# Side-chain replacements in a minibinder against YedF

The target was the sulfurtransferase-like selenium metabolism protein YedF from Clostridium gasigenes.

Target sequence: MKNINCRELSTPQLAVEVIEEKIKAANNNKNDLTIVVASNLLGEGDSNLGELLMKSYIYSLSESVNLPDNLIFINSGVKLTCQGSKVIDSLTSMKEKGVNILDCGTCLDFYGLKEKLLVGDVGNMYLIVQLMNESKNTIKI

Starting binder sequence: GGPTPADMAAYERAAPQILAMGGNDDLKLKTILKAVLDVERELKEELRAGAKDPRQTREKILTVKVIKKRVKERLAAVIAAANAKLNQ

Co-folded model of the target and the binder:
């Protein structure tokens, strides 16, 4: 209830108020889409086509008006967030738009990519499971 | 000049209000972090586009950055605690 304008808030309190309004809006719209990228290749078939399809998918996703709330990379999918990946610009764009980009820490360790991570936060399997189970829609690709 | 010690203290006092909304719940804290990142991006864009009160906008950004740091720290601690339970 913010219809009383006789009292002025300090600048820190104005920032808090704006954040609180964003949290309320986020709860009303409910973050309901999580996408799990479980491979660096899209689909199970020709690897050259799978690589091309994954690049096309990530680019098209980054241009979509309906972005996921969480974009989670596991297994060989973590290669897409690291040095040498052709999709870093698209992932960075999505991060700047507020997509929660999360990399499986165990997976990064397995591939020796921990020091080569360019985009995304390192997460654990508990957080990943929780995000997958509590999203209204979870898509694995 | 940058912010005074009193300014920094005021920015720090803003964080508990936001942290209380998330408690120790990973999903609530992630929602809060997303909201904080959205606000930071919007304020930076306002400043770049020619904010009418650039000093106030910069102070808001500084406050939001303090809040962001504290939310990230709480989220990391919650994740670490969950990992410790897994390994017992």
């Amino acid at each position: 209830m913010k219809n009383i304008n006789c009292r002025e808030l300090s600048t820190p309190q104005l920032a808090v108020e704006v954040i609180e309004e964003k949290i309320k809006a986020a709860n009303n719209n409910k973050n309901d889409l999580t996408i799990v990228v479980a491979s660096n290749l899209l689909g199970e078939g020709d690897s050259n086509l799978g690589e091309l399809l994954m690049k096309s998918y990530i680019y098209s996703l980054s241009e979509s008006v309906n972005l996921p709330d969480n974009l989670i990379f596991i297994n060989s999918g973590v290669k897409l967030t690291c040095q040498g990946s052709k999709v870093i610009d698209s992932l960075t764009s999505m991060k700047e738009k507020g997509v929660n980009i999360l990399d499986c820490g165990t997976c990064l360790d397995f591939y020796g990519l921990k020091e080569k991570l360019l985009v995304g936060d390192v997460g654990n399997m508990y957080l990943i499971v929780q995000l997958m189970n509590e999203s209204k829609n979870t898509i694995k690709i | 000049g940058g912010p005074t010690p009193a300014d920094m203290a005021a920015y720090e006092r803003a964080a508990p209000q936001i942290l209380a909304m998330g408690g120790n719940d990973d999903l609530k804290l992630k929602t809060i972090l997303k909201a904080v990142l959205d606000v930071e991006r919007e304020l930076k864009e306002e400043l770049r586009a020619g904010a009418k009160d650039p000093r106030q906008t910069r102070e808001k950004i500084l406050t939001v950055k303090v809040i962001k740091k504290r939310v990230k720290e709480r989220l990391a601690a919650v994740i670490a605690a969950a990992n410790a339970k897994l390994n017992q």

All structures here were modeled, and every effect on binding is a prediction rather than a measurement.

## Trial 1: Y11→R and A35→L

Binder Y11, in helix 1, rested on target P12, while A35, in helix 2, lay against target K22 and I23. Compared with the parent sequence (the best design so far), the variant carrying Y11→R and A35→L was predicted to bind worse, and it was dropped. It could not be placed reliably on the target. Losing an aromatic ring against proline or crowding the alanine site could each have been responsible.

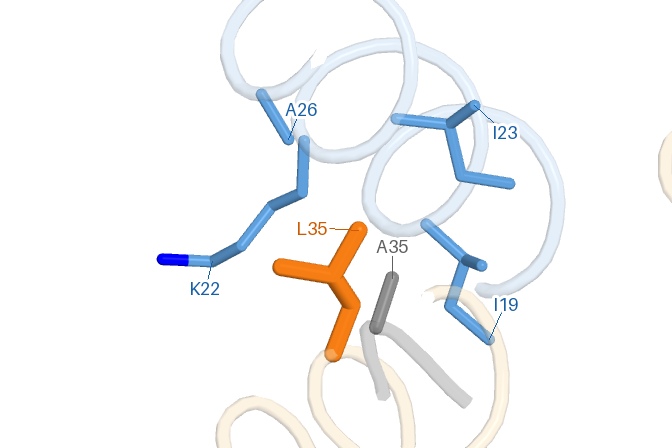
A35→L is shown with the old side chain in gray, the new one in orange, and target I19, K22, I23 and A26 in blue. Dashes in these pictures mark polar contacts in a single prediction; the discussion ignores those that don't recur across predictions.

## Trial 2: I67→W

Binder I67, in helix 3, made a hydrophobic contact with target I19. Once I67→W was in the sequence, predicted affinity was far lower, so isoleucine stayed. No dependable arrangement of the complex emerged. The rigid indole was probably too large for a space suited to an aliphatic side chain.

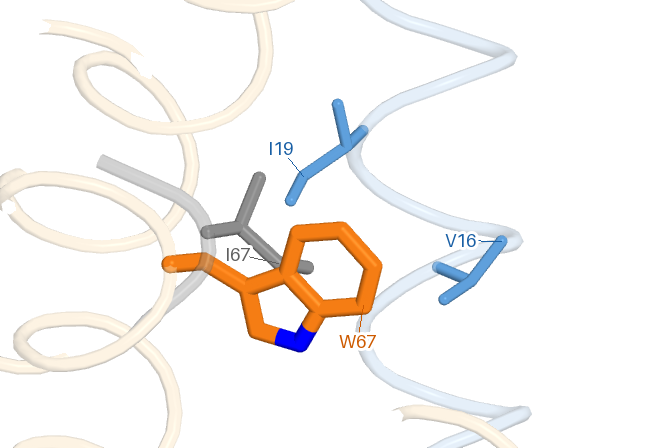
I67→W is shown in an overlay beside target V16 and I19.

## Trial 3: A14→I

Binder A14, in helix 1, only grazed target P12 and V16. Following A14→I, the modeled complex showed impaired binding, and alanine was retained. The binder's position became uncertain, perhaps because a β-branched side chain needed more room than this spot offered and suited the helix less well.

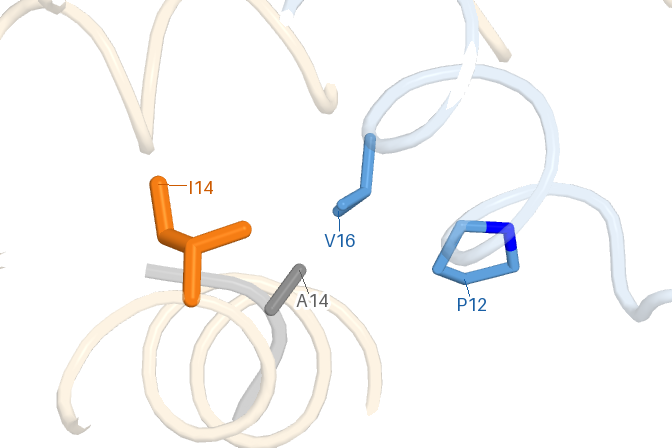
A14→I is shown in an overlay beside target P12 and V16.

## Trial 4: A35→W

Binder A35 presented just a methyl group to target K22 and I23. With A35→W, the predicted association deteriorated sharply, and the replacement was rejected. The model gave no trustworthy binding mode. Together with the leucine variant of trial 1, this suggested that helix 2 approached the target too closely here to admit a bulky residue.

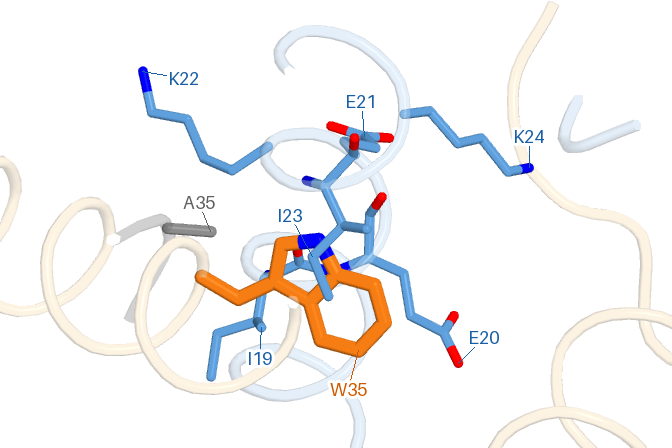
A35→W is shown in an overlay against target residues I19 through K24.

## Trial 5: K34→N

Binder K34, in helix 2, leaned on target G98. Swapping in K34→N left a binder expected to bind much like the parent sequence, which was kept. The asparagine made no lasting target contact, and binder K30 stopped packing against target N100. These contacts apparently contributed little.

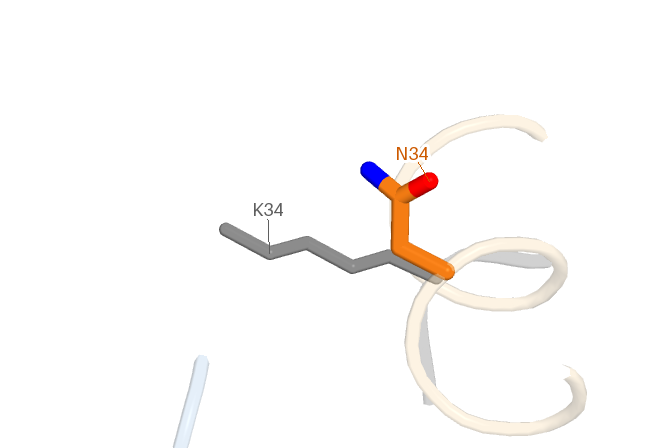
K34→N is shown in an overlay, with no target residue near enough to draw.

## Trial 6: V64→M and I79→L

In helix 3, binder V64 brushed target A15 and I19, whereas I79 had no consistent contact. The variant with V64→M and I79→L was weighed against the parent sequence, and its computed binding was much worse. Neither replacement was kept. With no reliable complex to inspect, the cause remained open: methionine may have crowded target I19, or leucine may have disturbed the binder's own packing.

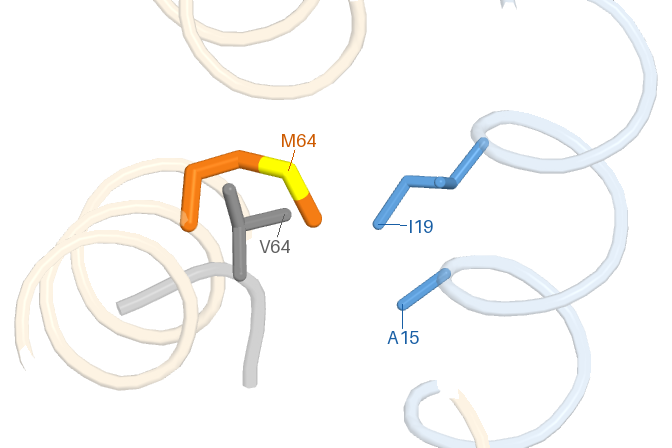
V64→M is shown with target A15 and I19.

## Trial 7: K30→N and T63→M

Binder K30, in helix 2, lay against target N100 and hydrogen-bonded to it, while T63, in helix 3, met target P12 and A15. Once K30→N and T63→M were present, expected affinity fell steeply, and both were discarded. The binder found no convincing placement. Shorter reach at position 30 or excess length at position 63 might have explained the loss, but their effects could not be separated.

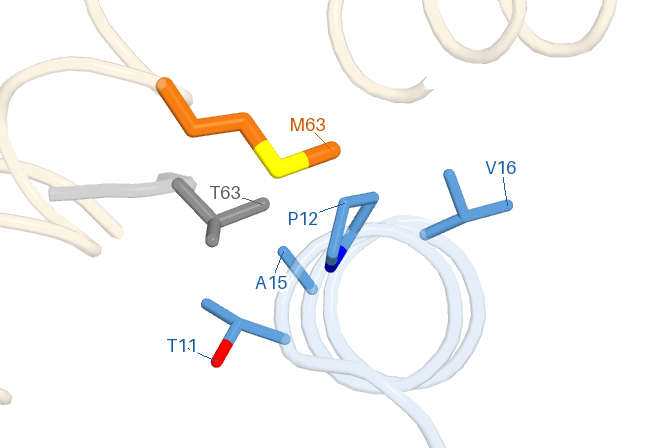
T63→M is shown among target T11, P12, A15 and V16.

## Trial 8: D7→E and P16→A

Binder D7 and P16 both lay in helix 1, and neither held a steady contact with the target. Following D7→E and P16→A, the modeled complex showed improved binding, and this variant became the parent sequence. The new residues also lacked steady contacts, so direct interactions did not explain the gain. Glutamate and alanine favor helices more than aspartate and proline do, and either may have steadied helix 1.

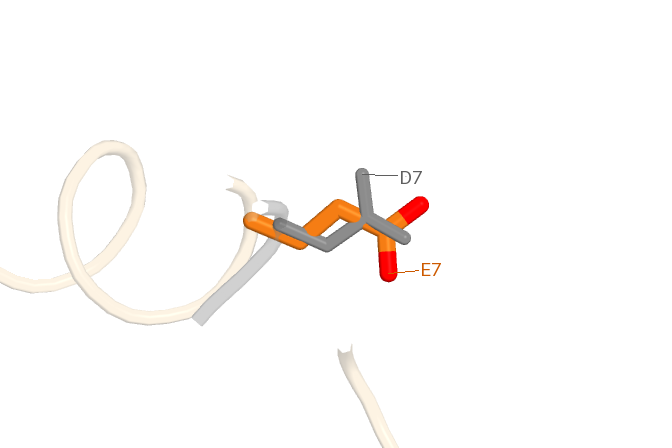
D7→E is shown in an overlay, with no target residue within drawing range.

## Trial 9: Y11→M and K30→L

Binder Y11 still covered target P12, but in the new parent sequence K30 had no persistent partner. With Y11→M and K30→L, the association seemed to weaken in the prediction, and the pair was set aside. L30 reached target L127 and L131, and binder A14 settled against P12, but M11 scarcely met that proline. Binder Q56 and K60 lost their contacts with target T11 and A15, respectively. The new hydrophobic contacts may not have repaid these losses.

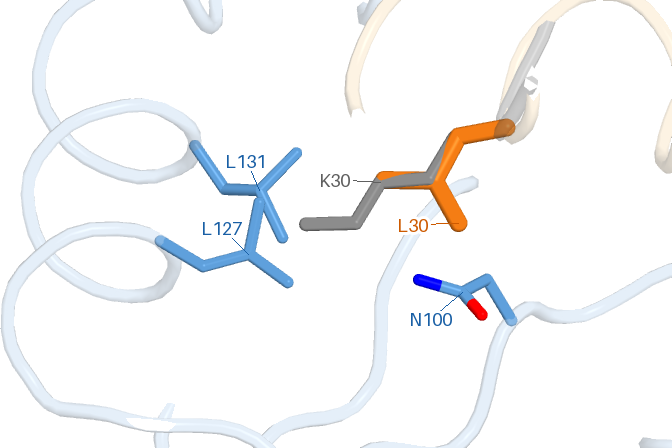
K30→L is shown in an overlay with target N100, L127 and L131.

## Trial 10: K28→Q

Binder K28, in helix 2, made no sustained target contact. After K28→Q was swapped in, predicted binding ended up about the same, and the parent sequence stood. Glutamine skimmed target I23, N27 and K30, while binder L86 gained a contact with target Y126. These additions were presumably too modest to matter.

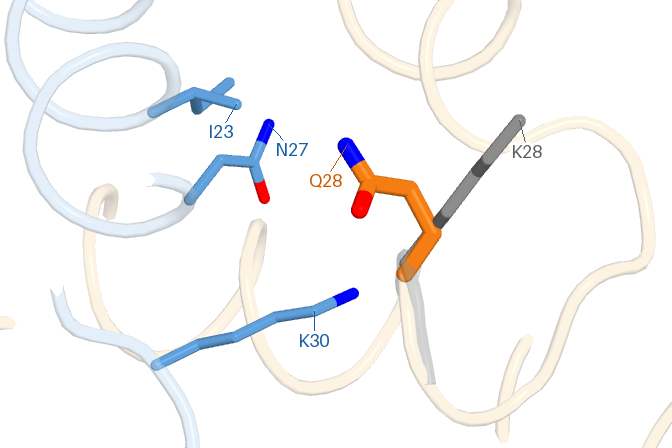
K28→Q is shown in an overlay near target I23, N27 and K30.

## Trial 11: Q17→F and K30→T

Binder Q17, in helix 1, hydrogen-bonded to target Q13, while binder K30 remained unengaged. Set against the parent sequence, the variant with Q17→F and K30→T was predicted to bind worse and was not adopted. F17 lay on target V16 and E20, and T30 touched target N100. Trading a hydrogen bond for a nonpolar ring beside a carboxylate may have been costly, although threonine could also have contributed.

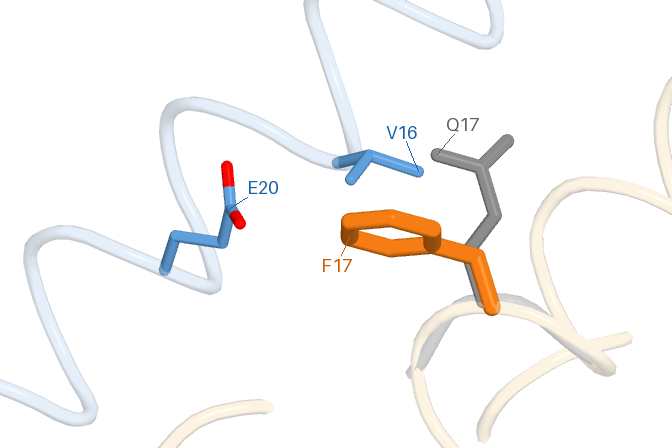
Q17→F is shown in an overlay with target V16 and E20.

## Trial 12: K30→R

Binder K30, still without a regular partner on the target, was replaced alone. Once K30→R was in the sequence, predicted affinity was higher, and the variant became the parent sequence. Arginine hydrogen-bonded to the backbone of target V122, in a strand, and lay along target L127. Elsewhere, binder L86 engaged target Y126, and A35 lost contact with target I23. Arginine probably suited this site because its long side chain could cover a leucine while carrying hydrogen-bond donors to the backbone.

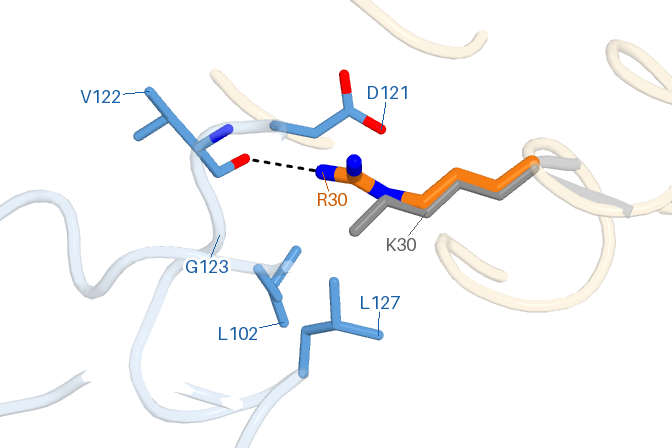
K30→R is shown in an overlay with target L102, D121, V122, G123 and L127.

## Trial 13: D26→N and L27→I

In helix 2, binder D26 touched target L127, and L27 nestled against target L127, Q130 and L131. Following D26→N and L27→I, the complex showed poorer computed binding, so neither was carried forward. N26 kept its contact, but I27 no longer reached L127. Binder R30 exchanged its bond to the target V122 backbone for one to target N100, and binder D25 came near the like-charged target E134. Reduced packing, the redirected arginine and charge repulsion were all plausible causes.

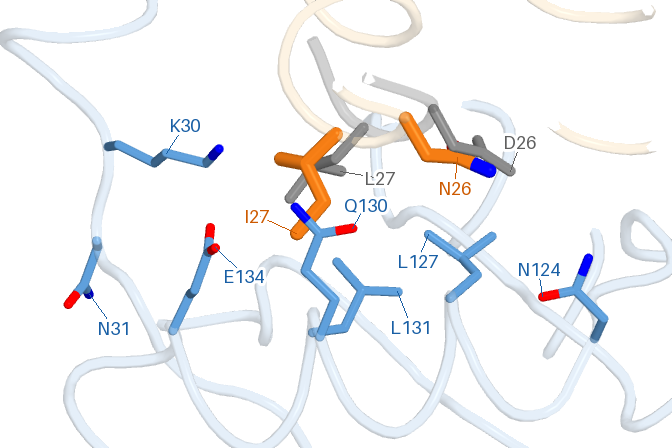
D26→N and L27→I are shown with nearby target residues, including L127, Q130, L131 and E134.

## Trial 14: Q17→F and N83→H

Binder Q17 retained its hydrogen bond to target Q13, and N83, in helix 3, lightly touched target N124. With Q17→F and N83→H, the modeled association deteriorated, leaving the parent sequence in place. F17 again gave up the hydrogen bond for contact with target V16 and E20, while H83 only grazed target D109. This second loss cast suspicion on phenylalanine, although it was never tested alone.

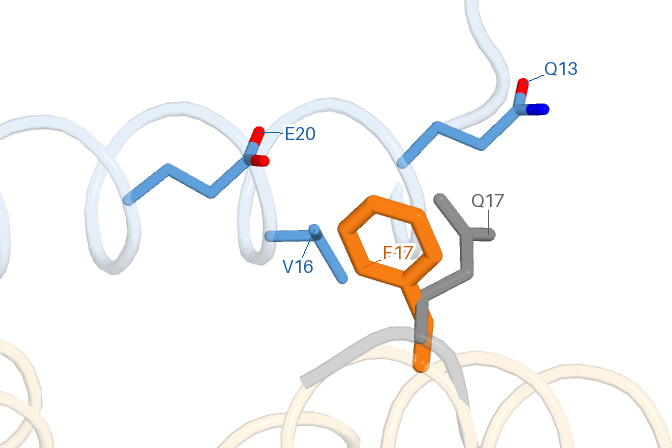
Q17→F is shown with target Q13, V16 and E20.

## Trial 15: Q17→N and T63→I

Binder Q17 bonded to target Q13, and T63 sat against target P12 and A15. Swapping in Q17→N and T63→I gave a binder predicted to roughly match the parent sequence, which was retained. The shorter N17 lost steady contact, whereas I63 added target T11 to its neighbors. Binder Q56 parted from T11, and K60 from A15. Gains and losses may have canceled, with isoleucine perhaps tolerated because it shares threonine's β-branched shape.

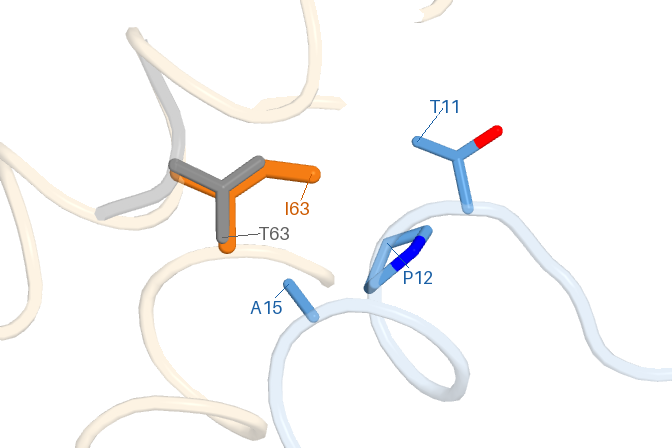
T63→I is shown with target T11, P12 and A15.

## Trial 16: D25→S and E59→D

Binder D25, in a loop, made marginal contact with target Q130, and E59, in helix 3, rested on target T11. The variant with D25→S and E59→D was compared with the parent sequence, and its predicted binding was better, so both replacements were kept. S25 had no stable target contact, and D59 stayed on T11. Binder D38 gained contact with target K22, while K60 left target A15. Removing a negative charge in the vicinity of target E134 may have helped, but neither replacement was isolated.

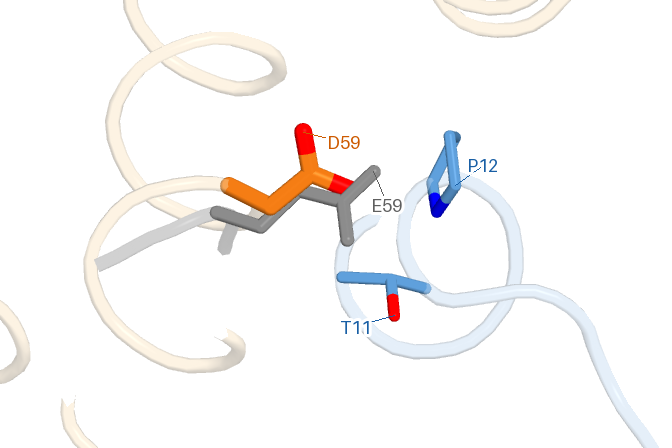
E59→D is shown with target T11 and P12.

## The resulting design

The best design carried D7→E, P16→A, D25→S, K30→R and E59→D. It was predicted to bind far better than the starting sequence, with a confidently modeled interface.

Final binder sequence: GGPTPAEMAAYERAAAQILAMGGNSDLKLRTILKAVLDVERELKEELRAGAKDPRQTRDKILTVKVIKKRVKERLAAVIAAANAKLNQ

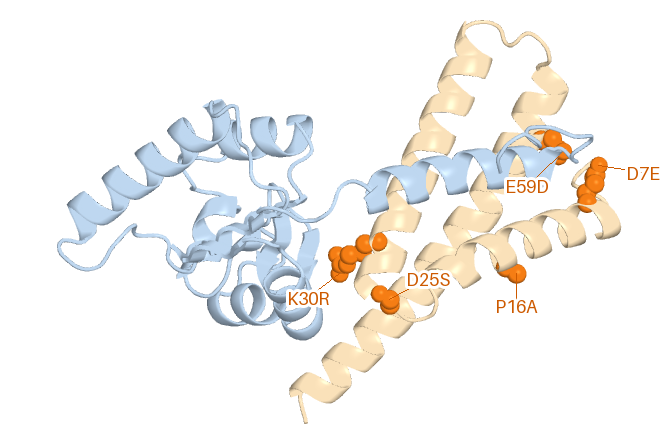
The whole final complex is shown with the target in pale blue, the binder in pale orange, and side chains differing from the start as orange spheres.

## What the predictions favored

The predictions favored close nonpolar packing along the target helix from T11 to I23. Binder Y11 covered target P12, while binder I18, M21, I32, V36 and V39 enclosed the surface around target V16, I19 and I23. Polar contacts bordered this patch, with binder Q17 hydrogen-bonding to target Q13 and E42 forming a salt bridge with target K22.

At a second patch, binder L27 met target L127 and L131, L86 covered target Y126, and N83 bonded to target N124. Arginine at binder position 30, reaching the target V122 backbone, was the only replacement to improve predicted binding alone. Helix-forming residues at binder positions 7 and 16 were favored as a pair, as were S25 and D59.

The models argued against extra bulk at binder A14, A35 and I67. Less certainly, because each came with another replacement, they disfavored methionine at binder positions 63 and 64, phenylalanine at 17, and the loss of Y11 or L27.